How does a small protein grip a site that mixes exposed backbone, oily side chains and charged groups? Backbone needs hydrogen-bond partners, oily surfaces need a matching shape, and charges are costly to pull out of water. Here that problem is posed by a dTDP-4-dehydrorhamnose 3,5-epimerase family protein from Actinomycetota, and the binder is a 64-residue minibinder.

Target sequence: MAGVYVVEPEIHGDQRGLFIETYRREWIPGAREMIQSNRANRQAGALVGLHYHLHQSDYWYVPFGRATAVLHDLREGGPTDGATLSIELNGDDHRGLYIPPGVAHGFAAATDMVITYLVDGYYNPADELGVAWDDPDIAADWGVDDPVLSDRDRANPRRADLPANRRPYWPMRT

Starting binder: MSEKRKRFSIRAVKKIEGGRIIIQFEKAKPEDMSDEEFIEKQIEFLREELGGDVEIEIEFIGER

In silico complex, binder last:
Amino acid sequence: MAGVYVVEPEIHGDQRGLFIETYRREWIPGAREMIQSNRANRQAGALVGLHYHLHQSDYWYVPFGRATAVLHDLREGGPTDGATLSIELNGDDHRGLYIPPGVAHGFAAATDMVITYLVDGYYNPADELGVAWDDPDIAADWGVDDPVLSDRDRANPRRADLPANRRPYWPMRT
Amino acid sequence: MSEKRKRFSIRAVKKIEGGRIIIQFEKAKPEDMSDEEFIEKQIEFLREELGGDVEIEIEFIGER
Repeated sequence: MAGVYVVEPEIHGDQRGLFIETYRREWIPGAREMIQSNRANRQAGALVGLHYHLHQSDYWYVPFGRATAVLHDLREGGPTDGATLSIELNGDDHRGLYIPPGVAHGFAAATDMVITYLVDGYYNPADELGVAWDDPDIAADWGVDDPVLSDRDRANPRRADLPANRRPYWPMRT
Repeated sequence: MSEKRKRFSIRAVKKIEGGRIIIQFEKAKPEDMSDEEFIEKQIEFLREELGGDVEIEIEFIGER
């Protein structure tokens, strides 16, 4: 998926445990500076998404537990328009996930878990957008039965029903 | 009755200082495009995103 990167960090272990650089800006071509870090704890069966931004990138890391991350490329006319990615993030392989603007993103907790994420923009309610987690054209495989979602995430429109002024186009503006 | 299309798994890996970065996704090939043309377009895209020193794997994974 264009501008989406999975990071497999080098794991340095010894008798005391392990050390991992989980993110460097220089790893990601064209990345802007990450300016805020967030943490969420989720119970098994929680589903968050699908969310997207027109002006924000995310970097996701799961230090504890397991989650299925799902991405869908909403960027009309791009080289990966309509592509879907499903990937496990977990506290054993320590993979990170970089998500550019215009890519819908969510996760479902396979276990109780912690997610941390870096963002390159402060909270902007006008840029907190959503698309239906169960959109049949996205055909996401979340790997959980009977997921628990917020009221907002249950009410997100299907991709075909997104308002014109909320549709990502390739290339994205910076 | 939807028409079935060949689907491919696309993956590129680049070594970096401190680990690896990976682009991966699945994509359906257009009906009017040859498999060779489709594969070449994905390789070109991946080399533009990551540069010339990457390990690329593209695999047919079925029709849907």

All structures are modeled, and every effect on binding is an estimate that no experiment has tested. Each round makes one or two swaps in the parent, the best binder so far.

## Round 1: G19→R and F45→D

Binder G19, on the second strand, only grazes target E8, P9 and E10, while F45, on the helix, rests against target A2, P79 and T80. Is the G19→R, F45→D variant an improvement over the parent?

Prediction: No, it's a step backward. R19 meets target P9 and W27 and forms a salt bridge with E21, but sits near the like-charged R24. D45 makes no lasting contact. Charge repulsion or lost packing could each be responsible.

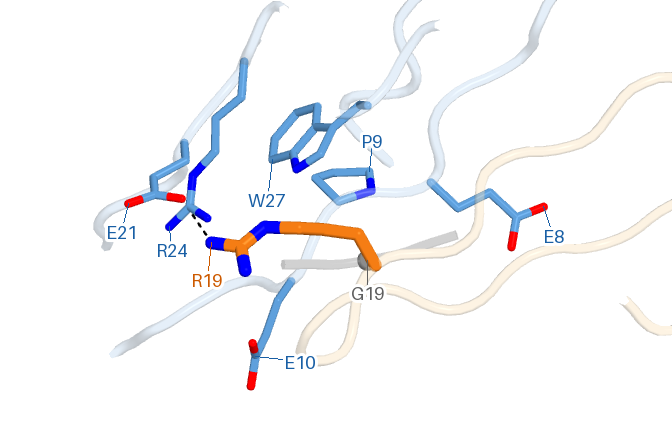
G19→R, with the old residue gray, the new one orange, and target residues including P9, E21, R24 and W27 blue. Each close-up shows one of several predicted models, with close polar atoms joined by dashes; the text goes by what most predictions agree on, which may be fewer bonds.

## Round 2: I23→V and L50→I

Binder I23, on the second strand, and L50, on the helix, both lean on target Y5. Are I23→V and L50→I together affinity-enhancing, affinity-reducing or affinity-neutral?

Prediction: Affinity-enhancing, and both carry forward. V23 stays against target Y5, while I50 only skims it. Binder I21 now reaches target V7 and W27, and binder Q24 bonds to target M1, though some other contacts disappear. The interface may settle more comfortably, but neither swap can claim the credit alone.

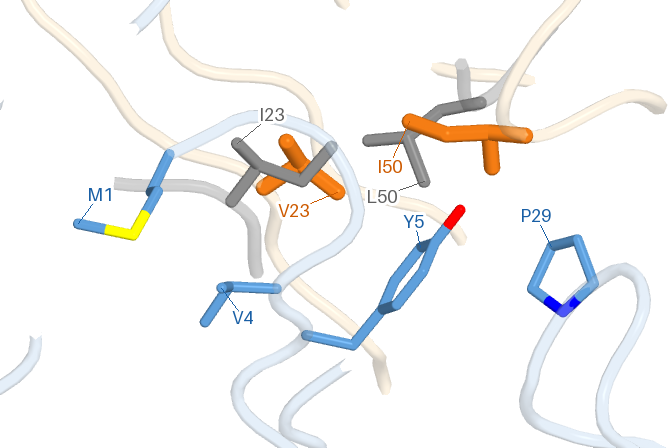
I23→V and L50→I beside target M1, V4, Y5 and P29.

## Round 3: G18→S

G18, in a binder loop, shares a backbone hydrogen bond with target E10. Does G18→S confer improved recognition of the target?

Prediction: No, recognition worsens. S18 keeps that bond, adds one to target E21 and touches W27, but neighboring binder E17 loses its contacts with target R24 and W27. Glycine may permit a loop shape that a side chain disturbs.

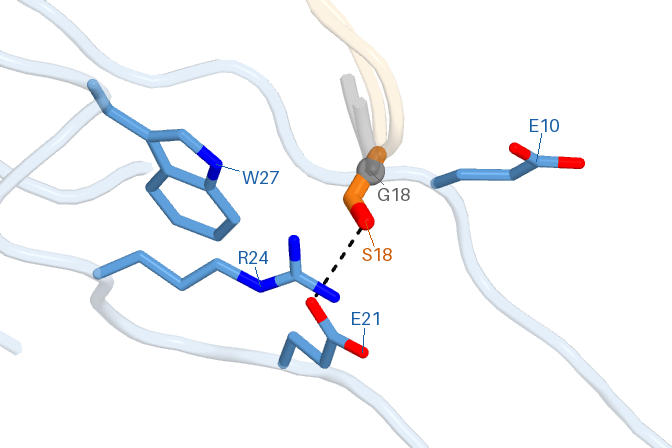
G18→S with target E10, E21, R24 and W27.

## Round 4: I22→L and E49→K

Binder I22, on the second strand, pairs its backbone with target V6 and lies against E8. On the helix, E49 hardly reaches target G3, Y5 and P29. Do I22→L and E49→K tend to improve or spoil binding?

Prediction: They tend to spoil it badly. The model cannot place this binder reliably, so there are no contacts to explain the loss.

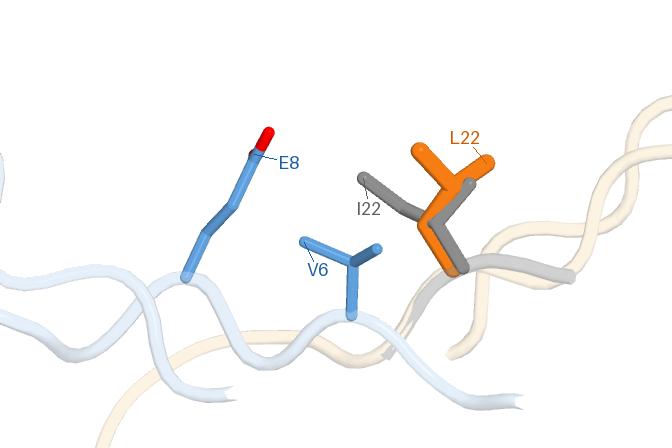
I22→L with target V6 and E8.

## Round 5: E49→R

Binder E49 sits at the fringe of target G3, Y5 and P29. Does the E49→R variant still hold onto the target as well as before?

Prediction: No, it holds on far less well. R49 merely brushes target Y5, P29 and W170. Such faint contacts do not explain the drop, though a long, positive side chain may be unwelcome here.

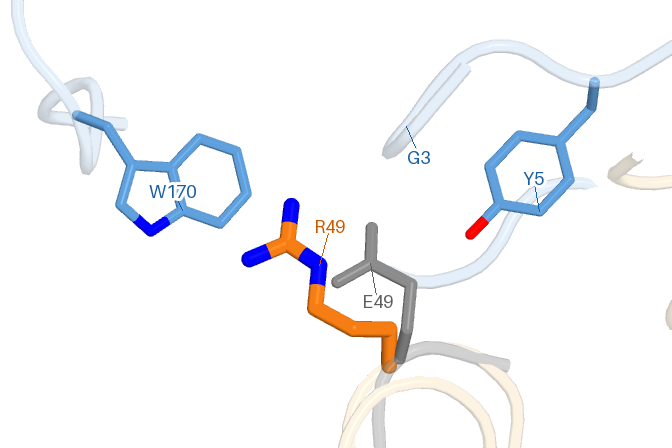
E49→R near target G3, Y5 and W170.

## Round 6: I21→L and E49→Q

Binder I21, on the second strand, touches target Y5, V7 and W27, while binder E49 remains scarcely engaged. Is the I21→L, E49→Q variant worse at binding than the parent?

Prediction: No, it is better, and both swaps are kept. L21 packs against target Y5 alone. Q49 hydrogen-bonds to the backbone of target M1, G3 and V4, lies against A2 and Y5, and bonds to Y5 through its own backbone. A neutral amide can both donate and accept hydrogen bonds, which plausibly suits this stretch, but the round does not separate the swaps.

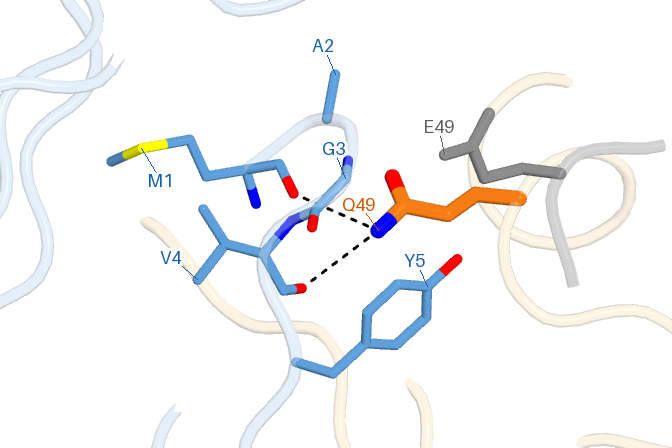
E49→Q alongside target M1 through Y5.

## Round 7: Q49→N

Binder Q49 now ties the helix to the backbone of the target's first few residues. Is Q49→N an improvement over the parent?

Prediction: No, it's a step backward. N49 touches and hydrogen-bonds to target Y5 but loses M1 through V4. Asparagine offers the same amide on a chain one carbon shorter, so reach probably matters.

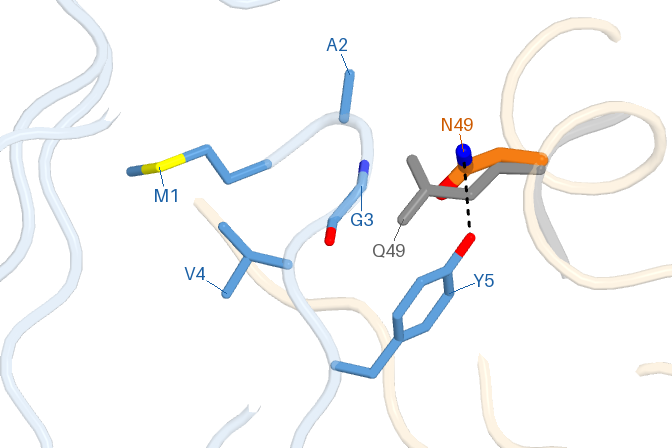
Q49→N with target M1, A2, G3, V4 and Y5.

## Round 8: I16→V

I16, on the binder's first strand, rests on target W27. Is I16→V affinity-enhancing, affinity-reducing or affinity-neutral?

Prediction: Affinity-reducing. V16 still meets target W27, so the contacts give no clear cause. The smaller valine may cover less of the ring.

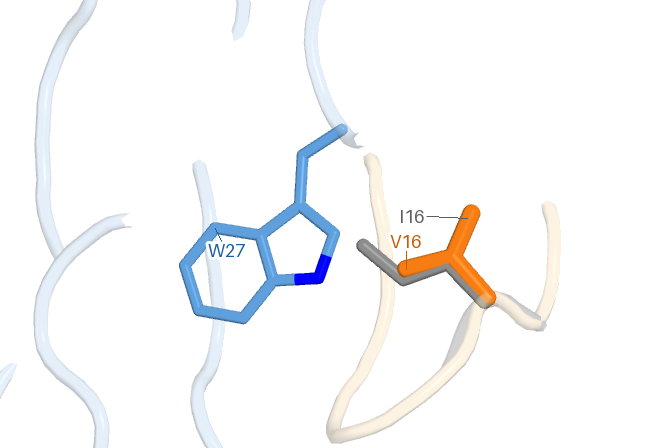
I16→V beside target W27.

## Round 9: L21→A and I50→T

Binder L21 presses on target Y5, whereas binder I50 has no stable partner on the target. Do L21→A and I50→T confer improved recognition?

Prediction: No, recognition worsens sharply. Both new residues only graze target Y5 and its surroundings, and contacts with target M1, T80 and L85 drop away elsewhere. Alanine probably leaves a gap beside the ring, though threonine could also unsettle the helix.

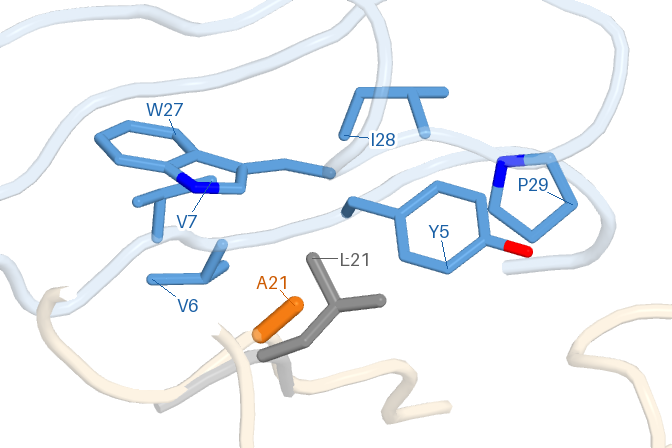
L21→A among target Y5, V6, V7 and W27 through P29.

## Round 10: Q49→R

Binder Q49 bonds to target M1, G3, V4 and Y5. Does Q49→R tend to improve or spoil binding?

Prediction: It tends to spoil it severely. R49 gives up those bonds and lies against target W170. Arginine has now fared poorly in two parents, suggesting that its bulk or charge does not fit beside the start of the target chain.

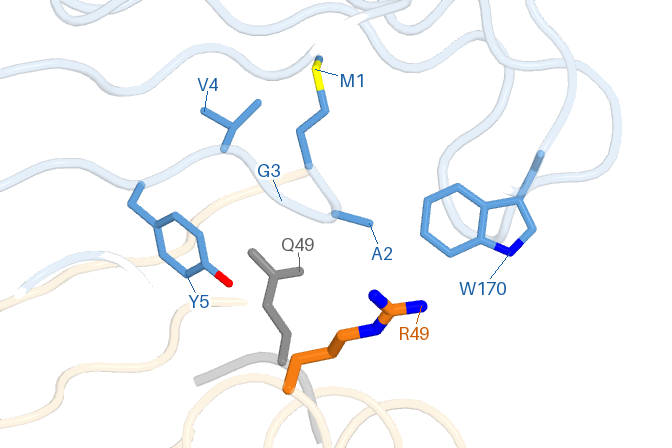
Q49→R with target M1 through Y5 and W170.

## Round 11: E26→Q

E26, on the binder's second strand, makes a backbone hydrogen bond with target T84. Does the E26→Q variant hold onto the target as well as before?

Prediction: Yes, just as well, and the parent stays. Q26 has no persistent contact, and contacts with target M1, T80 and L85 also lapse elsewhere. Neither the charge nor the backbone bond at this position appears essential.

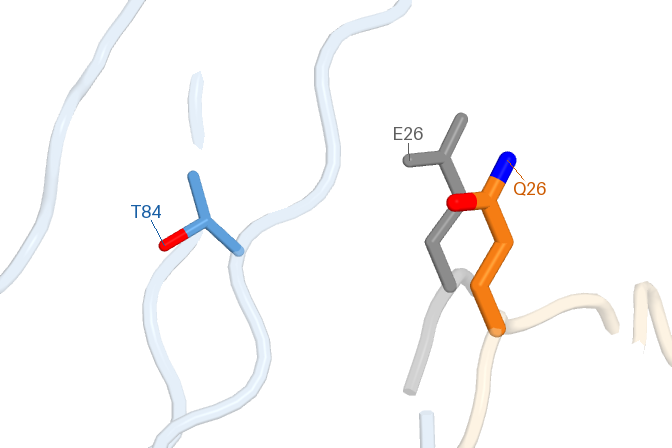
E26→Q near target T84.

## Round 12: I16→L

Binder I16 sets its branched side chain against target W27. Is the I16→L variant worse at binding than the parent?

Prediction: Yes, it is worse. L16 still touches target W27. The contacts lost elsewhere also vanish harmlessly in round 11, so they explain little. With valine and leucine both falling short, isoleucine's combination of size and branching seems to matter.

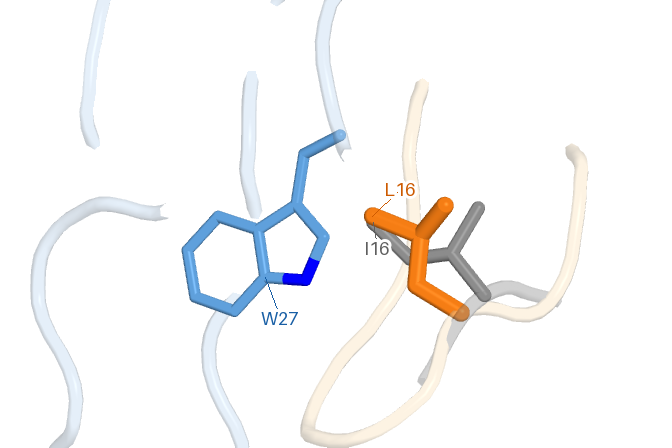
I16→L beside target W27.

## Round 13: E26→L and K27→R

Binder E26 and its strand neighbor K27 hydrogen-bond to the backbone of target T84 and P79, respectively. Is the E26→L, K27→R variant an improvement over the parent?

Prediction: No, it's a step backward. L26 loses its bond and only skims target A83, while R27 keeps the bond to target P79 and adds packing there. Since Q26 loses the same bond without penalty, the cause is unclear and could lie with either swap.

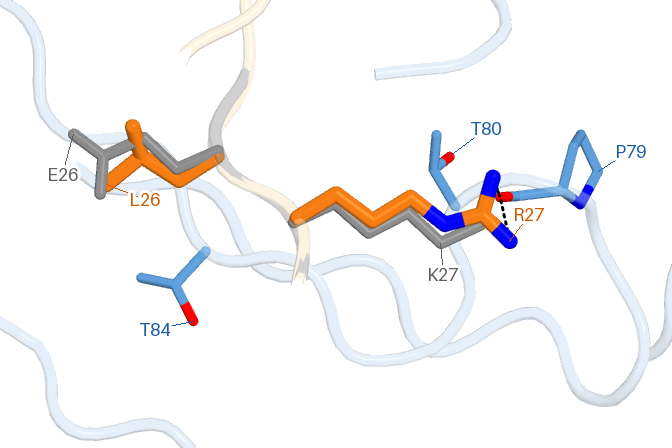
E26→L and K27→R with target P79, T80 and T84.

## Round 14: E17→Y

Binder loop residue E17 lies against target R24 and bonds to target W27 through its own backbone. Is E17→Y affinity-enhancing, affinity-reducing or affinity-neutral?

Prediction: Affinity-neutral, so E17 stays. Y17 reproduces both contacts, which suggests that they depend little on the side chain's charge.

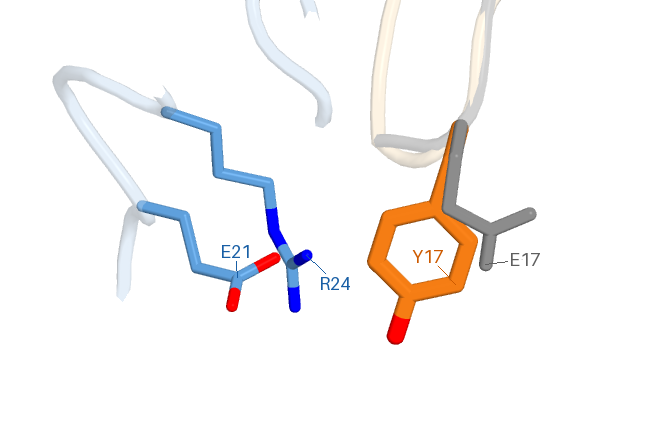
E17→Y near target E21 and R24.

## Round 15: G18→F and Q49→V

Binder G18 pairs with the backbone of target E10, and binder Q49 engages target M1 through Y5. Do G18→F and Q49→V confer improved recognition?

Prediction: No, recognition worsens greatly. F18 keeps the backbone bond and touches target E21 and R24, but V49 hardly meets target Y5 and P29. Valine's side chain cannot hydrogen-bond, a likely cost, and replacing the loop glycine may add to it.

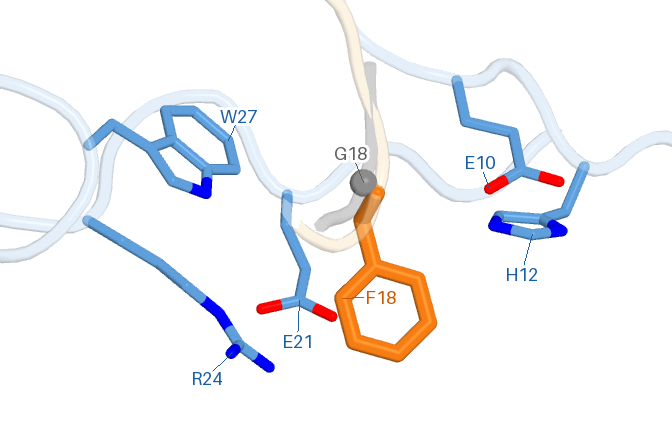
G18→F with target E10, H12, E21, R24 and W27.

## Round 16: F45→L

From the binder's helix, F45 spans target A2, P79 and T80. Does F45→L tend to improve or spoil binding?

Prediction: It tends to improve it, and L45 joins the parent. Leucine touches only target P79, so added contact is not the explanation. A smaller nonpolar side chain may sit more easily against this loop than a rigid ring does.

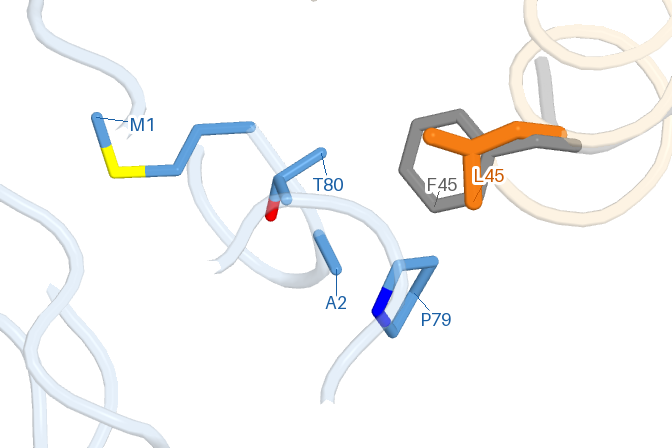
F45→L beside target M1, A2, P79 and T80.

## Round 17: L21→I

Binder L21 rests on target Y5. With L21→I restoring the starting residue, does the binder hold on as well as before?

Prediction: No, it holds on far less well. I21 reaches target Y5, V7 and W27, and hydrogen bonds appear elsewhere, yet binder I22, Q24 and F25 lose their packing against target V6, L85 and A83, respectively. Branching next to the backbone may shift the strand. This lone swap also suggests that leucine contributes to the gain in round 6.

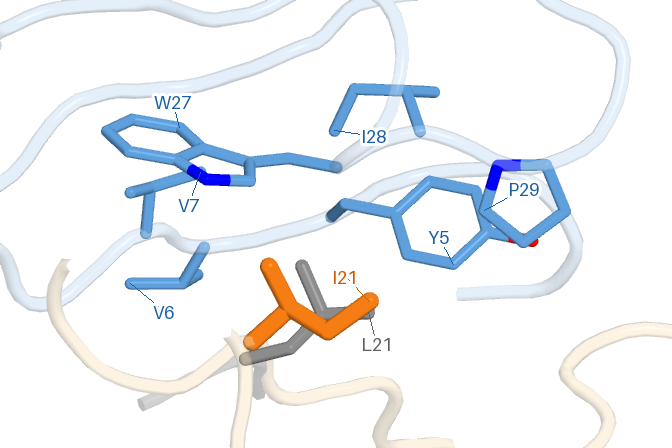
L21→I among target Y5, V6, V7 and W27 through P29.

## Round 18: G19→I

Binder G19 makes only glancing contact with target E8, P9 and E10. Is the G19→I variant worse at binding than the parent?

Prediction: No, it is better, and I19 is kept. It nestles against target V7, P9 and W27, although binder E17 loses its bond to that tryptophan. Covering this oily patch probably outweighs the loss. Arginine reaches part of the same patch in round 1, but brings a charge and comes with a second swap.

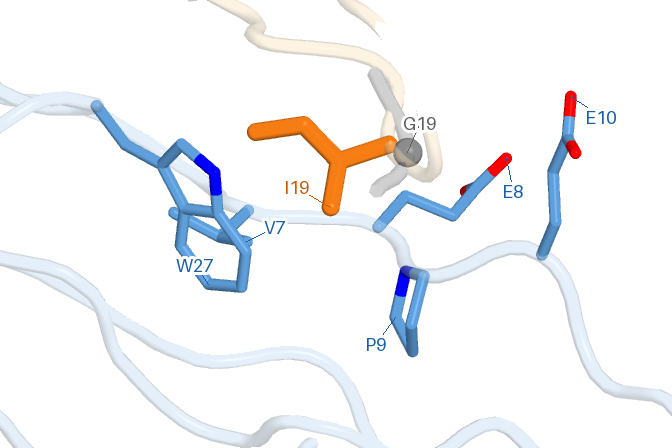
G19→I with target V7 through E10 and W27.

## Round 19: S2→K

S2, in the binder's opening loop, has no regular contact with the target. Is S2→K an improvement over the parent?

Prediction: No, it's on par, and S2 stays. K2 forms a salt bridge with target D137, but pairing charges from a flexible chain end may only repay the cost of shedding water and motion.

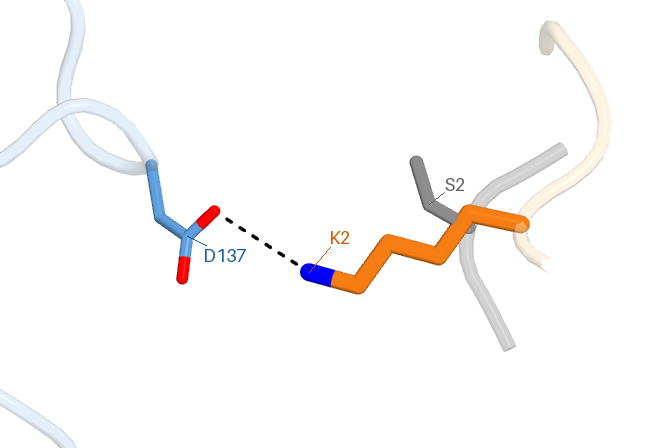
S2→K near target D137.

## What does this target want from a binder?

The best design is the one from round 18, carrying G19→I, I21→L, I23→V, F45→L, E49→Q and L50→I. It is predicted to bind far better than the start.

Final binder: MSEKRKRFSIRAVKKIEGIRLIVQFEKAKPEDMSDEEFIEKQIELLREQIGGDVEIEIEFIGER

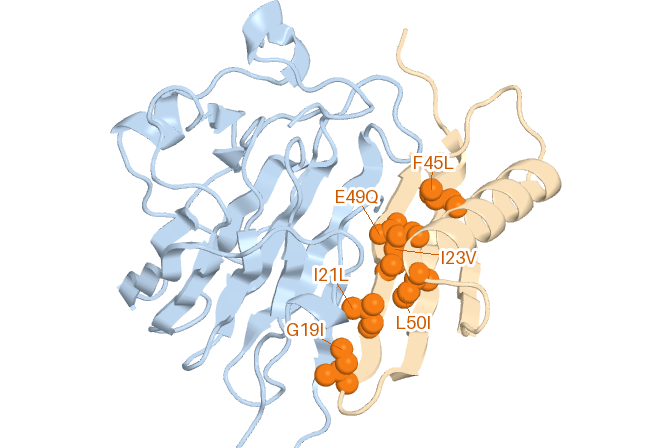
The final complex, with the target pale blue, the binder pale orange and side chains that differ from the start as orange spheres.

The predictions favor a binder that pairs backbone with backbone, through G18, R20 and I22 against target E10, E8 and V6. Nonpolar side chains of particular shapes flank that pairing: isoleucine at 19 for target V7, P9 and W27, and leucine at 21, accompanied by V23, for target Y5. Binder Q24, F25 and K27 extend the interface to the target's P79 to L85 stretch, while binder K15 and R20 form salt bridges with target E10 and E8.

On the binder's helix, the predictions favor leucine at 45 against target P79 and glutamine at 49, whose amide reaches the backbone at the target's N-terminus. They also favor keeping binder I16 and G18. They disfavor arginine or a shorter side chain at 49 and isoleucine at 21, while alanine at 21 and aspartate at 45 are suspect from paired swaps only. Extra contacts alone are a poor guide, since leucine at both 21 and 45 is predicted to bind better while touching less of the target.